# Fitting a minibinder to a BLUF domain

A tryptophan sits on a strand of this target, flanked by a histidine and a proline, with helices and loops completing the site around it. The target is a BLUF domain-containing protein from Stenotrophomonas, and the binder is a 64-residue minibinder.

Target sequence: MPLCAIAYRSDAADGISVDRLNALVRDASHHNRLAGVTGVLLFDGSRFLQYIEGPEDGIDFVYARLLNATSHLNVAELARGHGGIRRFPYWSMHWIPVEQHKLHAVAVADWTLMEKHRSEAAVVVPAVAQLCELVQPHVQALTGGP

Starting binder: SITVKELWRIFREFVRKNGLDAEEVFVRLSADADSALERFYRFAKEYRRNGGKAEAFEYLLRRR

Structure prediction before any mutation:
């Protein structure tokens, strides 16, 4: 079953409560797990950037739920790709607070190679590499591995 | 109920006021994906109750 990945950005709904967002993140994590989807959700105080990986039907299911969610506005797909290995197998959905300039830098990075076939390990997607670098401290904070 | 925008404002004030590294604090507060937002919420409540003193929050932020 081929691995699919999608990256997208969006705006947080104005006035959303912490209790409401927490409930939506837990619901998303639950459905991601059922769909075989793993990934990360960056948040800078006003904008989201999400990168998720999984089987194509799982990705399609999860993305459709997002497009109908009231917590995200102005959803814009940054890239979609197939092949490769999971970058963030650790979490069904990991919410990662980041500074605004760092989320922006990932959002405007070069995603274009993500749409190419990635069967070879030497292919580097600059935006994905930048995202991995940003997420790496959170991976290391998973005491006792992962 | 506190909004996500207000939570973020409180967090940035805490980091600035106490001379902390924002990314280091982010990692400590979000280490448990299932409870990361709840940790930030508890932090915001205690920050306002205790007048923003760093000692009140060390077991949540620096001790992991």
């Amino acid at each position: 079953m081929p691995l699919c990945a999608i990256a997208y950005r969006s705006d947080a709904a104005d006035g959303i409560s912490v209790d409401r967002l927490n409930a939506l993140v837990r619901d998303a994590s639950h459905h991601n797990r059922l769909a075989g989807v793993t990934g990360v959700l960056l948040f800078d105080g006003s904008r989201f950037l999400q990168y998720i990986e999984g089987p194509e039907d799982g990705i399609d299911f999860v993305y459709a739920r997002l497009l109908n969610a009231t917590s995200h506005l102005n959803v814009a797909e940054l890239a979609r790709g197939h092949g490769g290995i999971r970058r963030f197998p650790y979490w069904s959905m990991h919410w990662i607070p980041v500074e605004q300039h760092k989320l922006h830098a990932v959002a405007v990075a070069d995603w274009t190679l993500m749409e190419k076939h990635r069967s070879e390990a030497a292919v580097v997607v600059p935006a994905v590499a930048q995202l991995c670098e940003l997420v790496q401290p959170h991976v290391q904070a998973l005491t006792g591995g992962p | 109920s506190i909004t996500v925008k207000e939570l973020w404002r409180i967090f940035r004030e805490f980091v600035r006021k106490n001379g902390l590294d924002a990314e280091e604090v982010f990692v400590r507060l979000s280490a448990d994906a299932d409870s990361a937002l709840e940790r930030f919420y508890r932090f915001a409540k205690e920050y306002r109750r205790n007048g923003g003193k760093a000692e009140a929050f060390e077991y949540l932020l620096r001790r992991r």

All structures and changes in binding described here come from computation, not from experiment.

At the start, the binder's opening loop and first helix lie against target Ile16, Val18 and Phe43. Its second helix runs past target Pro97 and His138, and its third covers that tryptophan, Trp95. Each round makes replacements in the incumbent, the best binder so far.

## Round 1: Ala33Pro + Tyr41His

With Ala33Pro + Tyr41His, the modelled interaction gets stronger. Binder Ala33, in a loop, touched only target His94, whereas the proline ring also reaches Trp91 and Leu142, plausibly adding nonpolar contact while stiffening the loop. In the third helix, His41 keeps the tyrosine's contact with target Val18 and adds a hydrogen bond to Asp19. Either replacement could be responsible, and both are carried forward.

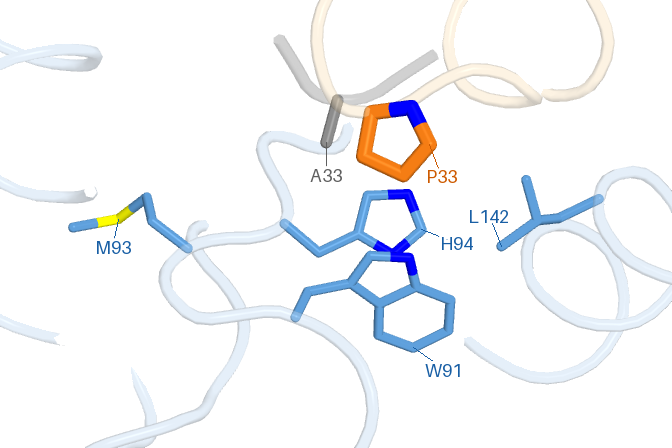
Ala33Pro beside target Trp91, His94 and Leu142, with the old side chain gray, the new one orange and target residues blue. These views use one predicted model apiece and draw its polar contacts as dashes; the text goes by what most predictions agree on, which may be fewer bonds.

## Round 2: Ala31Tyr + Leu37Tyr

Ala31Tyr + Leu37Tyr ranks far worse. No reliable complex emerges, so only the old contacts offer clues. Binder Ala31 grazed target Ala141 and Leu142, while Leu37 nestled among Val18, Leu21, Asn22 and Trp95. A tyrosine may be too bulky in either place.

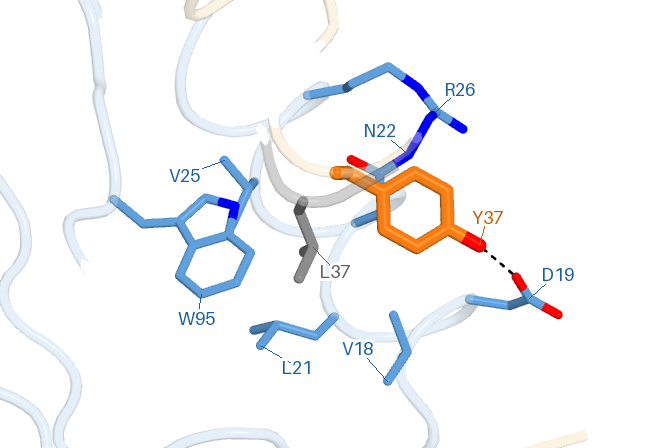
Leu37Tyr among target Val18, Leu21, Asn22 and Trp95.

## Round 3: Phe26Trp + Pro33Ala

The modelled interaction weakens with Phe26Trp + Pro33Ala. In the binder's second helix, Phe26 lay along target Pro97, Val98 and Glu99, but the larger tryptophan meets only Pro97. Returning to Ala33 gives up target Trp91 and Leu142. Both positions lose contact, so both may contribute.

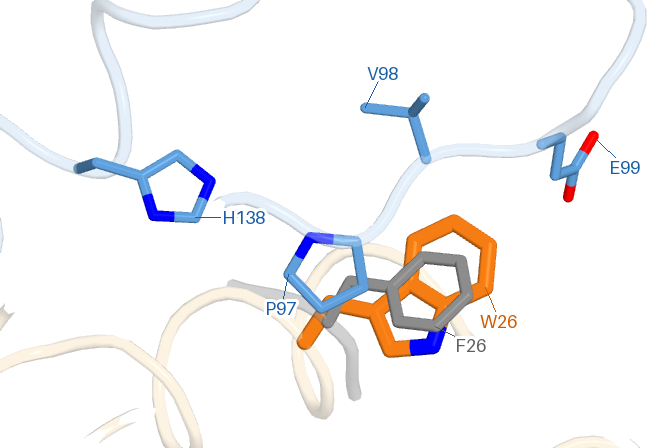
Phe26Trp near target Pro97, Val98 and Glu99.

## Round 4: Trp8Phe + Leu37Phe

Trp8Phe + Leu37Phe ranks worse than the incumbent. Binder Trp8 rests against target Phe43, Asp44, Gly45, Trp95 and Pro97, and hydrogen-bonds to the Asp44 backbone. Phenylalanine keeps those neighbors but has no ring NH to donate. Binder Phe37 loses target Val18 and Leu21, suggesting that a flat ring fits there less well than a branched chain.

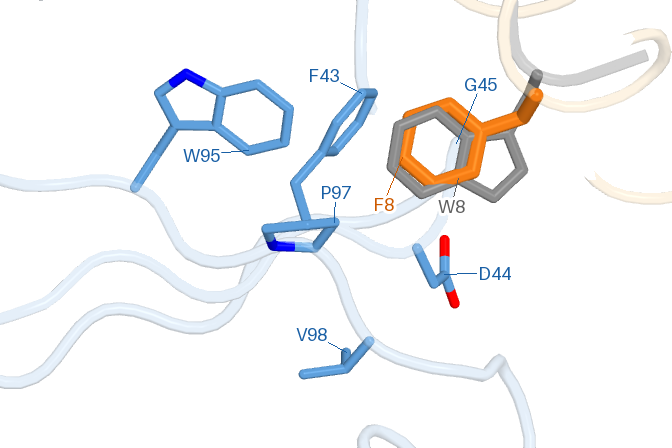
Trp8Phe beside target Phe43, Asp44, Gly45, Trp95 and Pro97.

## Round 5: Ile2Met + Val4Ala

Ile2Met + Val4Ala ranks better. Binder Met2 touches target Val18 as isoleucine did. Ala4, in the first helix, still meets target Phe43 but sheds valine's packing against Ile16, Val18 and Leu21. The backbone hydrogen bonds from these positions to target Val18 and Ile16 survive, while binder Ser1 loses its hold on target Asp19. The contacts do not explain the gain. Both replacements join the incumbent.

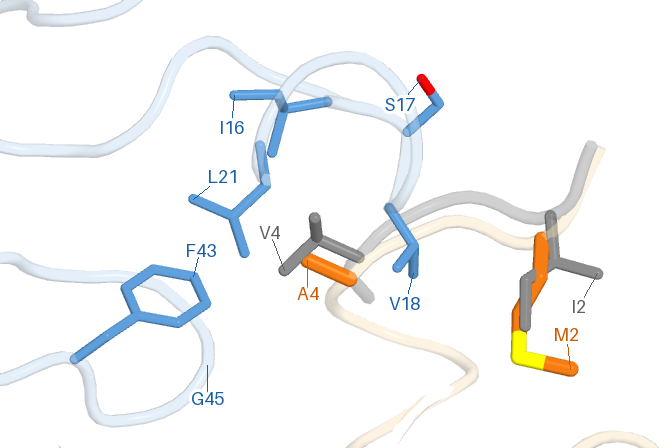
Val4Ala and Ile2Met near target Ile16, Val18, Leu21 and Phe43.

## Round 6: Pro33Tyr + His41Tyr

Pro33Tyr + His41Tyr makes the modelled interaction much weaker. Binder Tyr33 reaches target Trp91 but loses His94 and Leu142. At binder position 41, either ring simply touches target Val18, as the histidine's earlier hydrogen bond is absent from this incumbent. The visible loss is in the loop, where compact proline seems the closer fit.

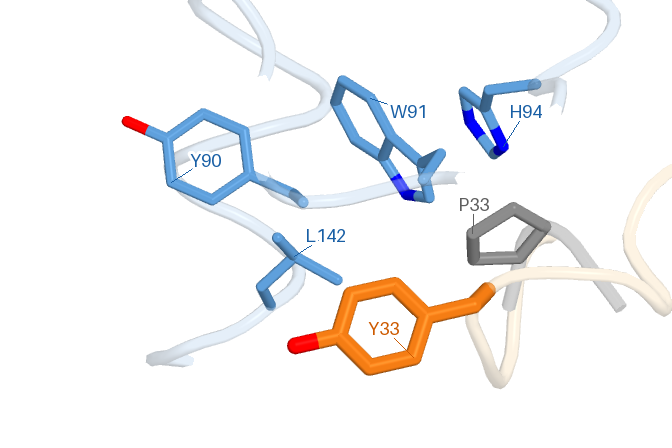
Pro33Tyr beside target Trp91, His94 and Leu142.

## Round 7: Met2Phe + Ser30Trp

The ranking falls steeply with Met2Phe + Ser30Trp, and the binder finds no dependable placement. Its Ser30, in the second helix, sat against target Pro97 and hydrogen-bonded to His138. Tryptophan probably overfills that space, although a ring replacing binder Met2 beside target Val18 could also interfere.

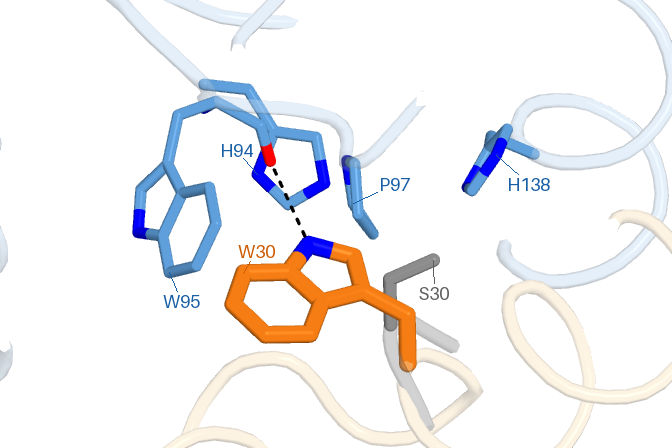
Ser30Trp among target His94, Trp95, Pro97 and His138.

## Round 8: Glu13Asp + Phe26Leu

Glu13Asp + Phe26Leu strengthens the modelled interaction. Binder position 13, in the first helix, has no lasting target contact with either acid. Leu26 keeps target Pro97 and Val98 and lets go of Glu99. A smaller hydrocarbon may suit this nonpolar patch, though an indirect effect of Asp13 cannot be excluded. Both are kept.

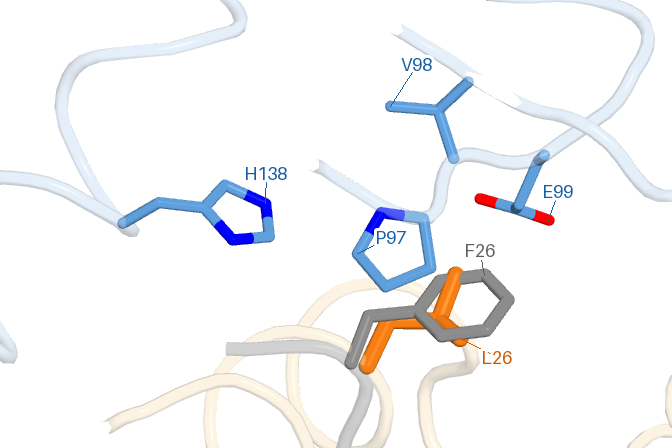
Phe26Leu next to target Pro97, Val98 and Glu99.

## Round 9: Leu26Tyr + His41Phe

Leu26Tyr + His41Phe ranks far worse. Binder Tyr26 adds packing and a hydrogen bond to target Glu99, and Phe41 touches target Asp19 as well as Val18. Elsewhere, binder Ala22, Ser30 and Leu37 lose contact with target Glu99, Pro97 and Val18, respectively. The larger rings may win local contacts by unseating their neighbors.

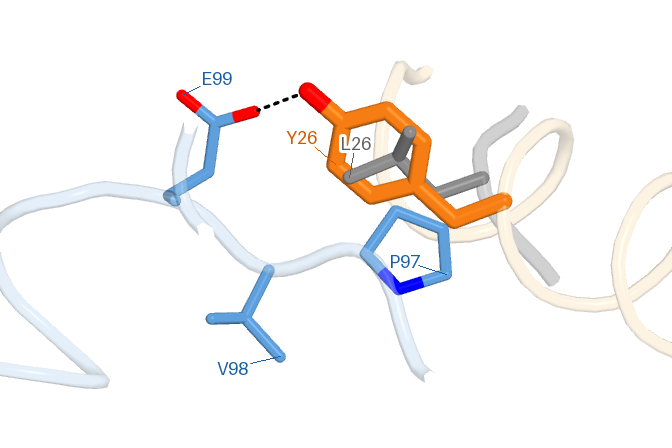
Leu26Tyr alongside target Pro97, Val98 and Glu99.

## Round 10: Ser30Pro + Ala36Phe

Ser30Pro + Ala36Phe also ranks far worse, with no trustworthy complex to inspect. Proline removes the hydroxyl that can bond to target His138 and may distort the binder's second helix. Binder Ala36 already touched target Trp95, so there may be little room for a phenyl ring.

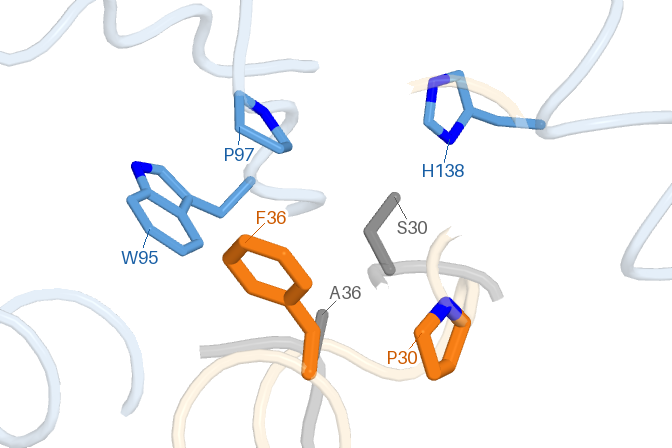
Ala36Phe and Ser30Pro near target Trp95, Pro97 and His138.

## Round 11: Trp8His + Leu26Gln

The modelled interaction is much weaker after Trp8His + Leu26Gln. Binder His8 retains the hydrogen bond to the target Asp44 backbone and adds one to the Val98 backbone, but no longer packs against Trp95 or Pro97. Binder Gln26 loses target Val98. Together with round 4, this suggests that position 8 benefits from both tryptophan's NH and its broad surface.

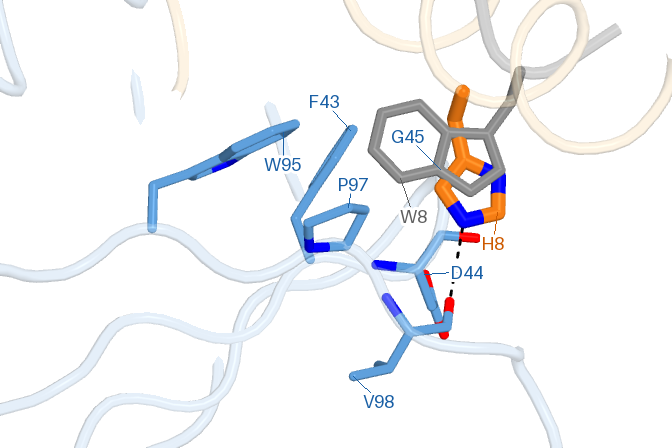
Trp8His among target Phe43, Asp44, Trp95, Pro97 and Val98.

## Round 12: Leu26Glu + Pro33Ala

Leu26Glu + Pro33Ala ranks far below the incumbent. Binder Glu26 hydrogen-bonds to the backbone of target Glu99, but it loses Val98 and brings its negative charge close to the Glu99 side chain. Binder Ala33 falls short of target Leu142. Repulsion and thinner nonpolar packing are both plausible costs.

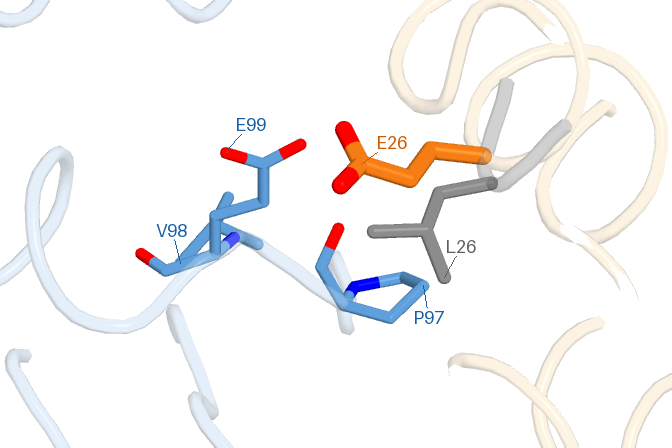
Leu26Glu near target Pro97, Val98 and Glu99.

## Round 13: Leu26Glu + Glu38Arg

Pairing the replacements Leu26Glu + Glu38Arg greatly weakens the modelled interaction. Binder Glu26 again loses target Val98. In the third helix, Glu38 formed a salt bridge with target Arg26, which arginine cannot make, and the new side chain merely brushes target Asn22. Binder Trp8 also slips off target Phe43 and Trp95, so the disturbance appears to spread.

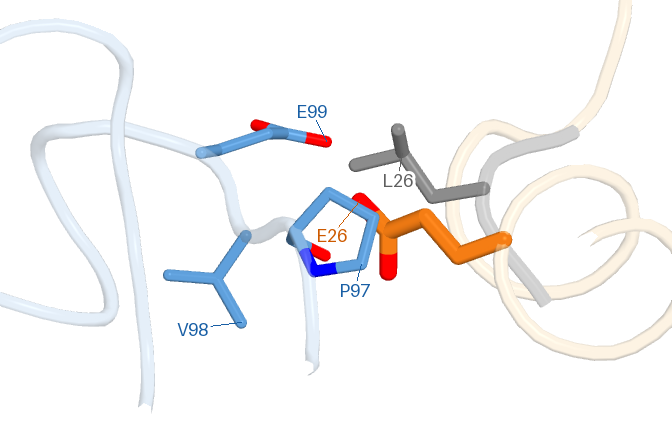
Leu26Glu with target Pro97, Val98 and Glu99.

## Round 14: Leu7Ile + Ser30Asn

Leu7Ile + Ser30Asn ranks far worse. Binder Ile7, in the first helix, still touches target Val18, and Asn30 keeps serine's contacts while adding packing against target His138. Binder Met2 and Leu37, however, stop packing against target Val18. The changes in shape may shift the binder, but the contacts leave the size of the drop unexplained.

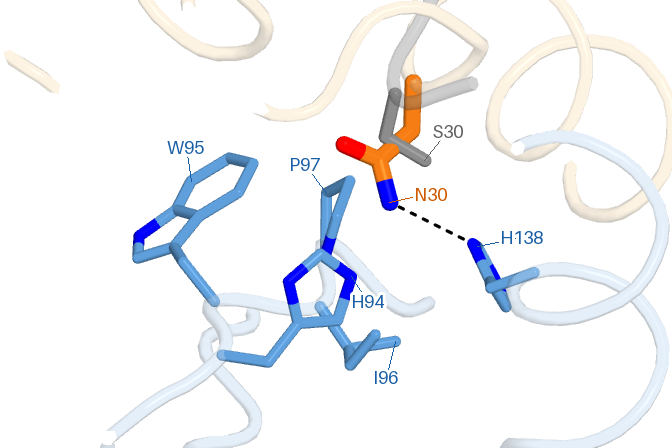
Ser30Asn beside target Pro97 and His138.

## Round 15: Ser1Asp + Leu37Met

With Ser1Asp + Leu37Met, the modelled interaction gets weaker. Binder Ser1 only skimmed target Ser17 and Asp19. Aspartate gains a hydrogen bond to Ser17 but places its charge near Asp19. Binder Met37 keeps all of leucine's partners, so the cost may come from repulsion at the terminus or from immobilizing a more flexible side chain.

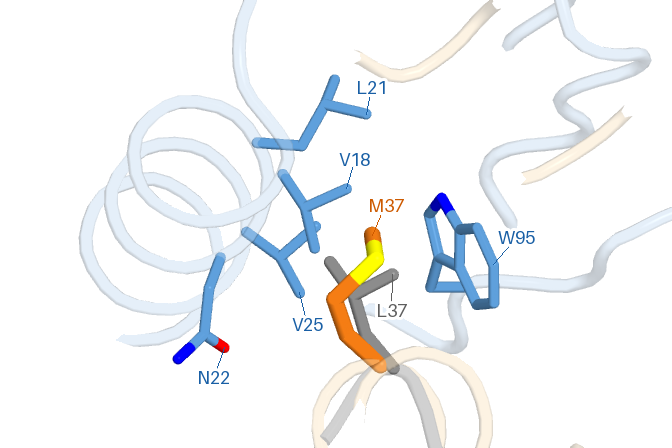
Leu37Met among target Val18, Leu21, Asn22 and Trp95.

## Round 16: Ser1Asn + Ser30His

Ser1Asn + Ser30His drops far down the ranking. Binder Asn1 stays as peripheral as serine. His30 spreads across target His94 through Pro97 and hydrogen-bonds to both His138 and the Trp95 backbone. Meanwhile, binder Trp8 loses target Trp95, and binder Pro33 loses target Trp91. The histidine may act as a wedge, consistent with the other bulkier residues tried here.

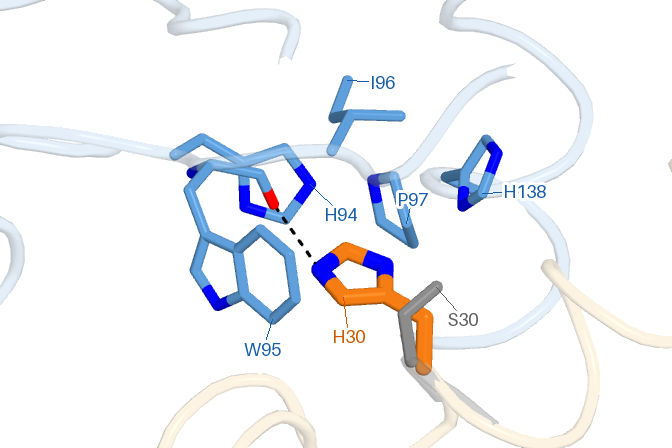
Ser30His among target His94, Trp95, Ile96, Pro97 and His138.

## Round 17: Thr3Met + Leu37Trp

Thr3Met + Leu37Trp ranks far worse and yields no convincing arrangement of the chains. Binder Thr3, in the opening loop, made only glancing contact with target Gly15 through Val18. Leu37 was closely surrounded, which makes crowding by tryptophan the likelier cause, in keeping with the tyrosine and phenylalanine variants.

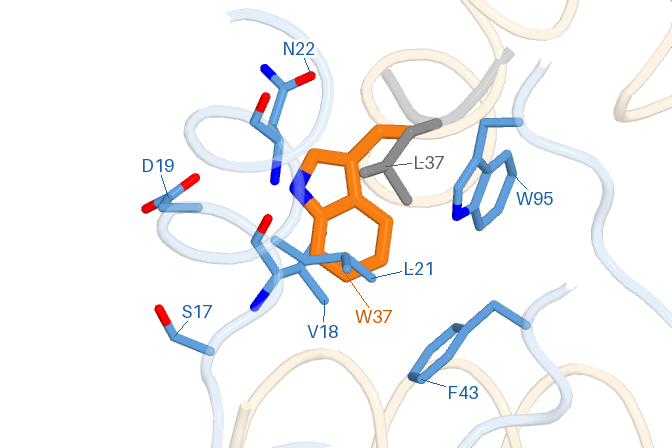
Leu37Trp, laid onto the earlier design's pose, near target Val18, Leu21, Asn22 and Trp95.

## Round 18: Ala4Thr + Pro33Leu

Ala4Thr + Pro33Leu weakens the modelled interaction. Binder Thr4 regains the packing that valine had with target Ile16, Val18 and Leu21, though it brings a hydroxyl into nonpolar surroundings. Binder Leu33 loses target Trp91 and His94 and only grazes Leu142. Nonpolar character alone does not seem to reproduce proline's fit.

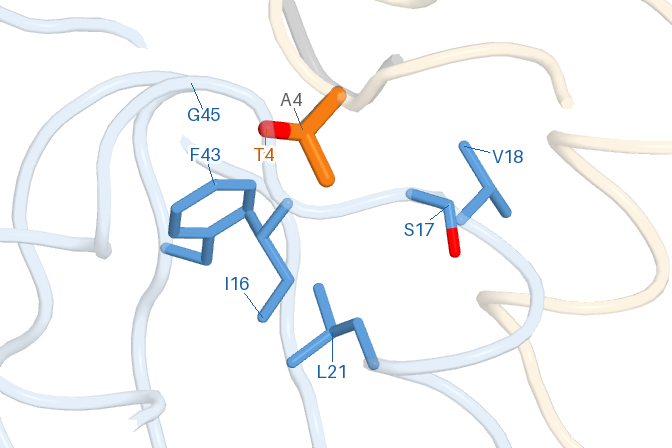
Ala4Thr near target Ile16, Val18, Leu21 and Phe43.

## Round 19: Leu7Glu + Trp8Phe

Leu7Glu + Trp8Phe ranks worse. Binder Glu7 still touches target Val18, now setting a charge against hydrocarbon, and Phe8 again lacks the hydrogen bond to the target Asp44 backbone. Binder Met2 also loses its packing and backbone bond with target Val18, suggesting that the opening loop has loosened.

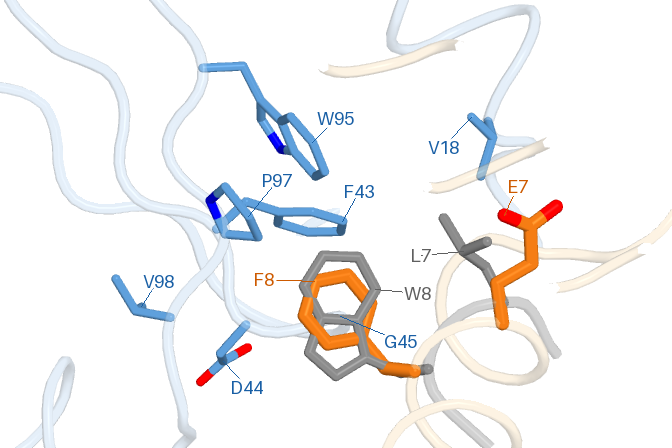
Trp8Phe and Leu7Glu near target Val18, Phe43, Asp44 and Trp95.

## What the target wants

The best design is the incumbent from round 8, carrying Ile2Met + Val4Ala + Glu13Asp + Phe26Leu + Ala33Pro + Tyr41His. It ranks far better than the start, and its interface is predicted with confidence.

Final binder: SMTAKELWRIFRDFVRKNGLDAEEVLVRLSADPDSALERFHRFAKEYRRNGGKAEAFEYLLRRR

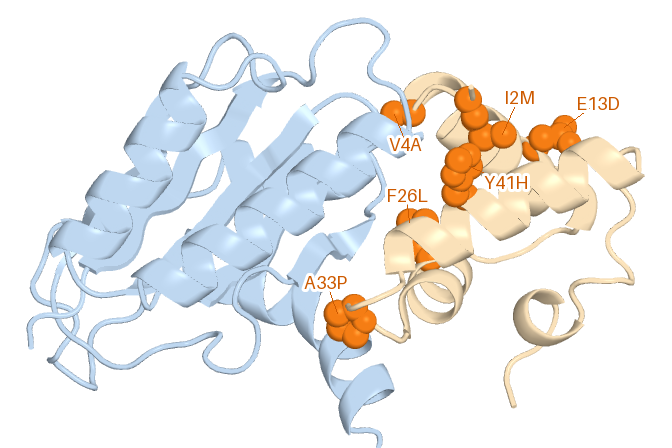
The final complex, with the target pale blue, the binder pale orange and side chains that differ from the start as orange spheres.

Because replacements came in pairs, preferences at single positions remain inferences. The predictions favor nonpolar cover around target Trp95 and Pro97. Binder Trp8 supplies a broad ring and a hydrogen bond to the target Asp44 backbone, supported by small Ala36 and aromatic Phe40. Leucines suit binder position 37, between target Val18 and Trp95, and position 26, on target Pro97 and Val98. Position 30 favors a small serine bonding to target His138, and position 33 a proline against target Trp91, His94 and Leu142.

Toward the edges, the favored design keeps backbone hydrogen bonds from binder Met2 and Ala4 to target Val18 and Ile16, with binder Leu7 and His41 against target Val18. Binder Glu23 and Glu38 form salt bridges with target Lys102 and Arg26, respectively.

The predictions argue against aromatic rings at binder position 37, anything bulkier than serine at 30, polar or oversized side chains at 26, an acid at 1 beside target Asp19, and reversing the charge at 38. Above all, they favor side chains that fit without displacing their neighbors, even over ones that make extra contacts.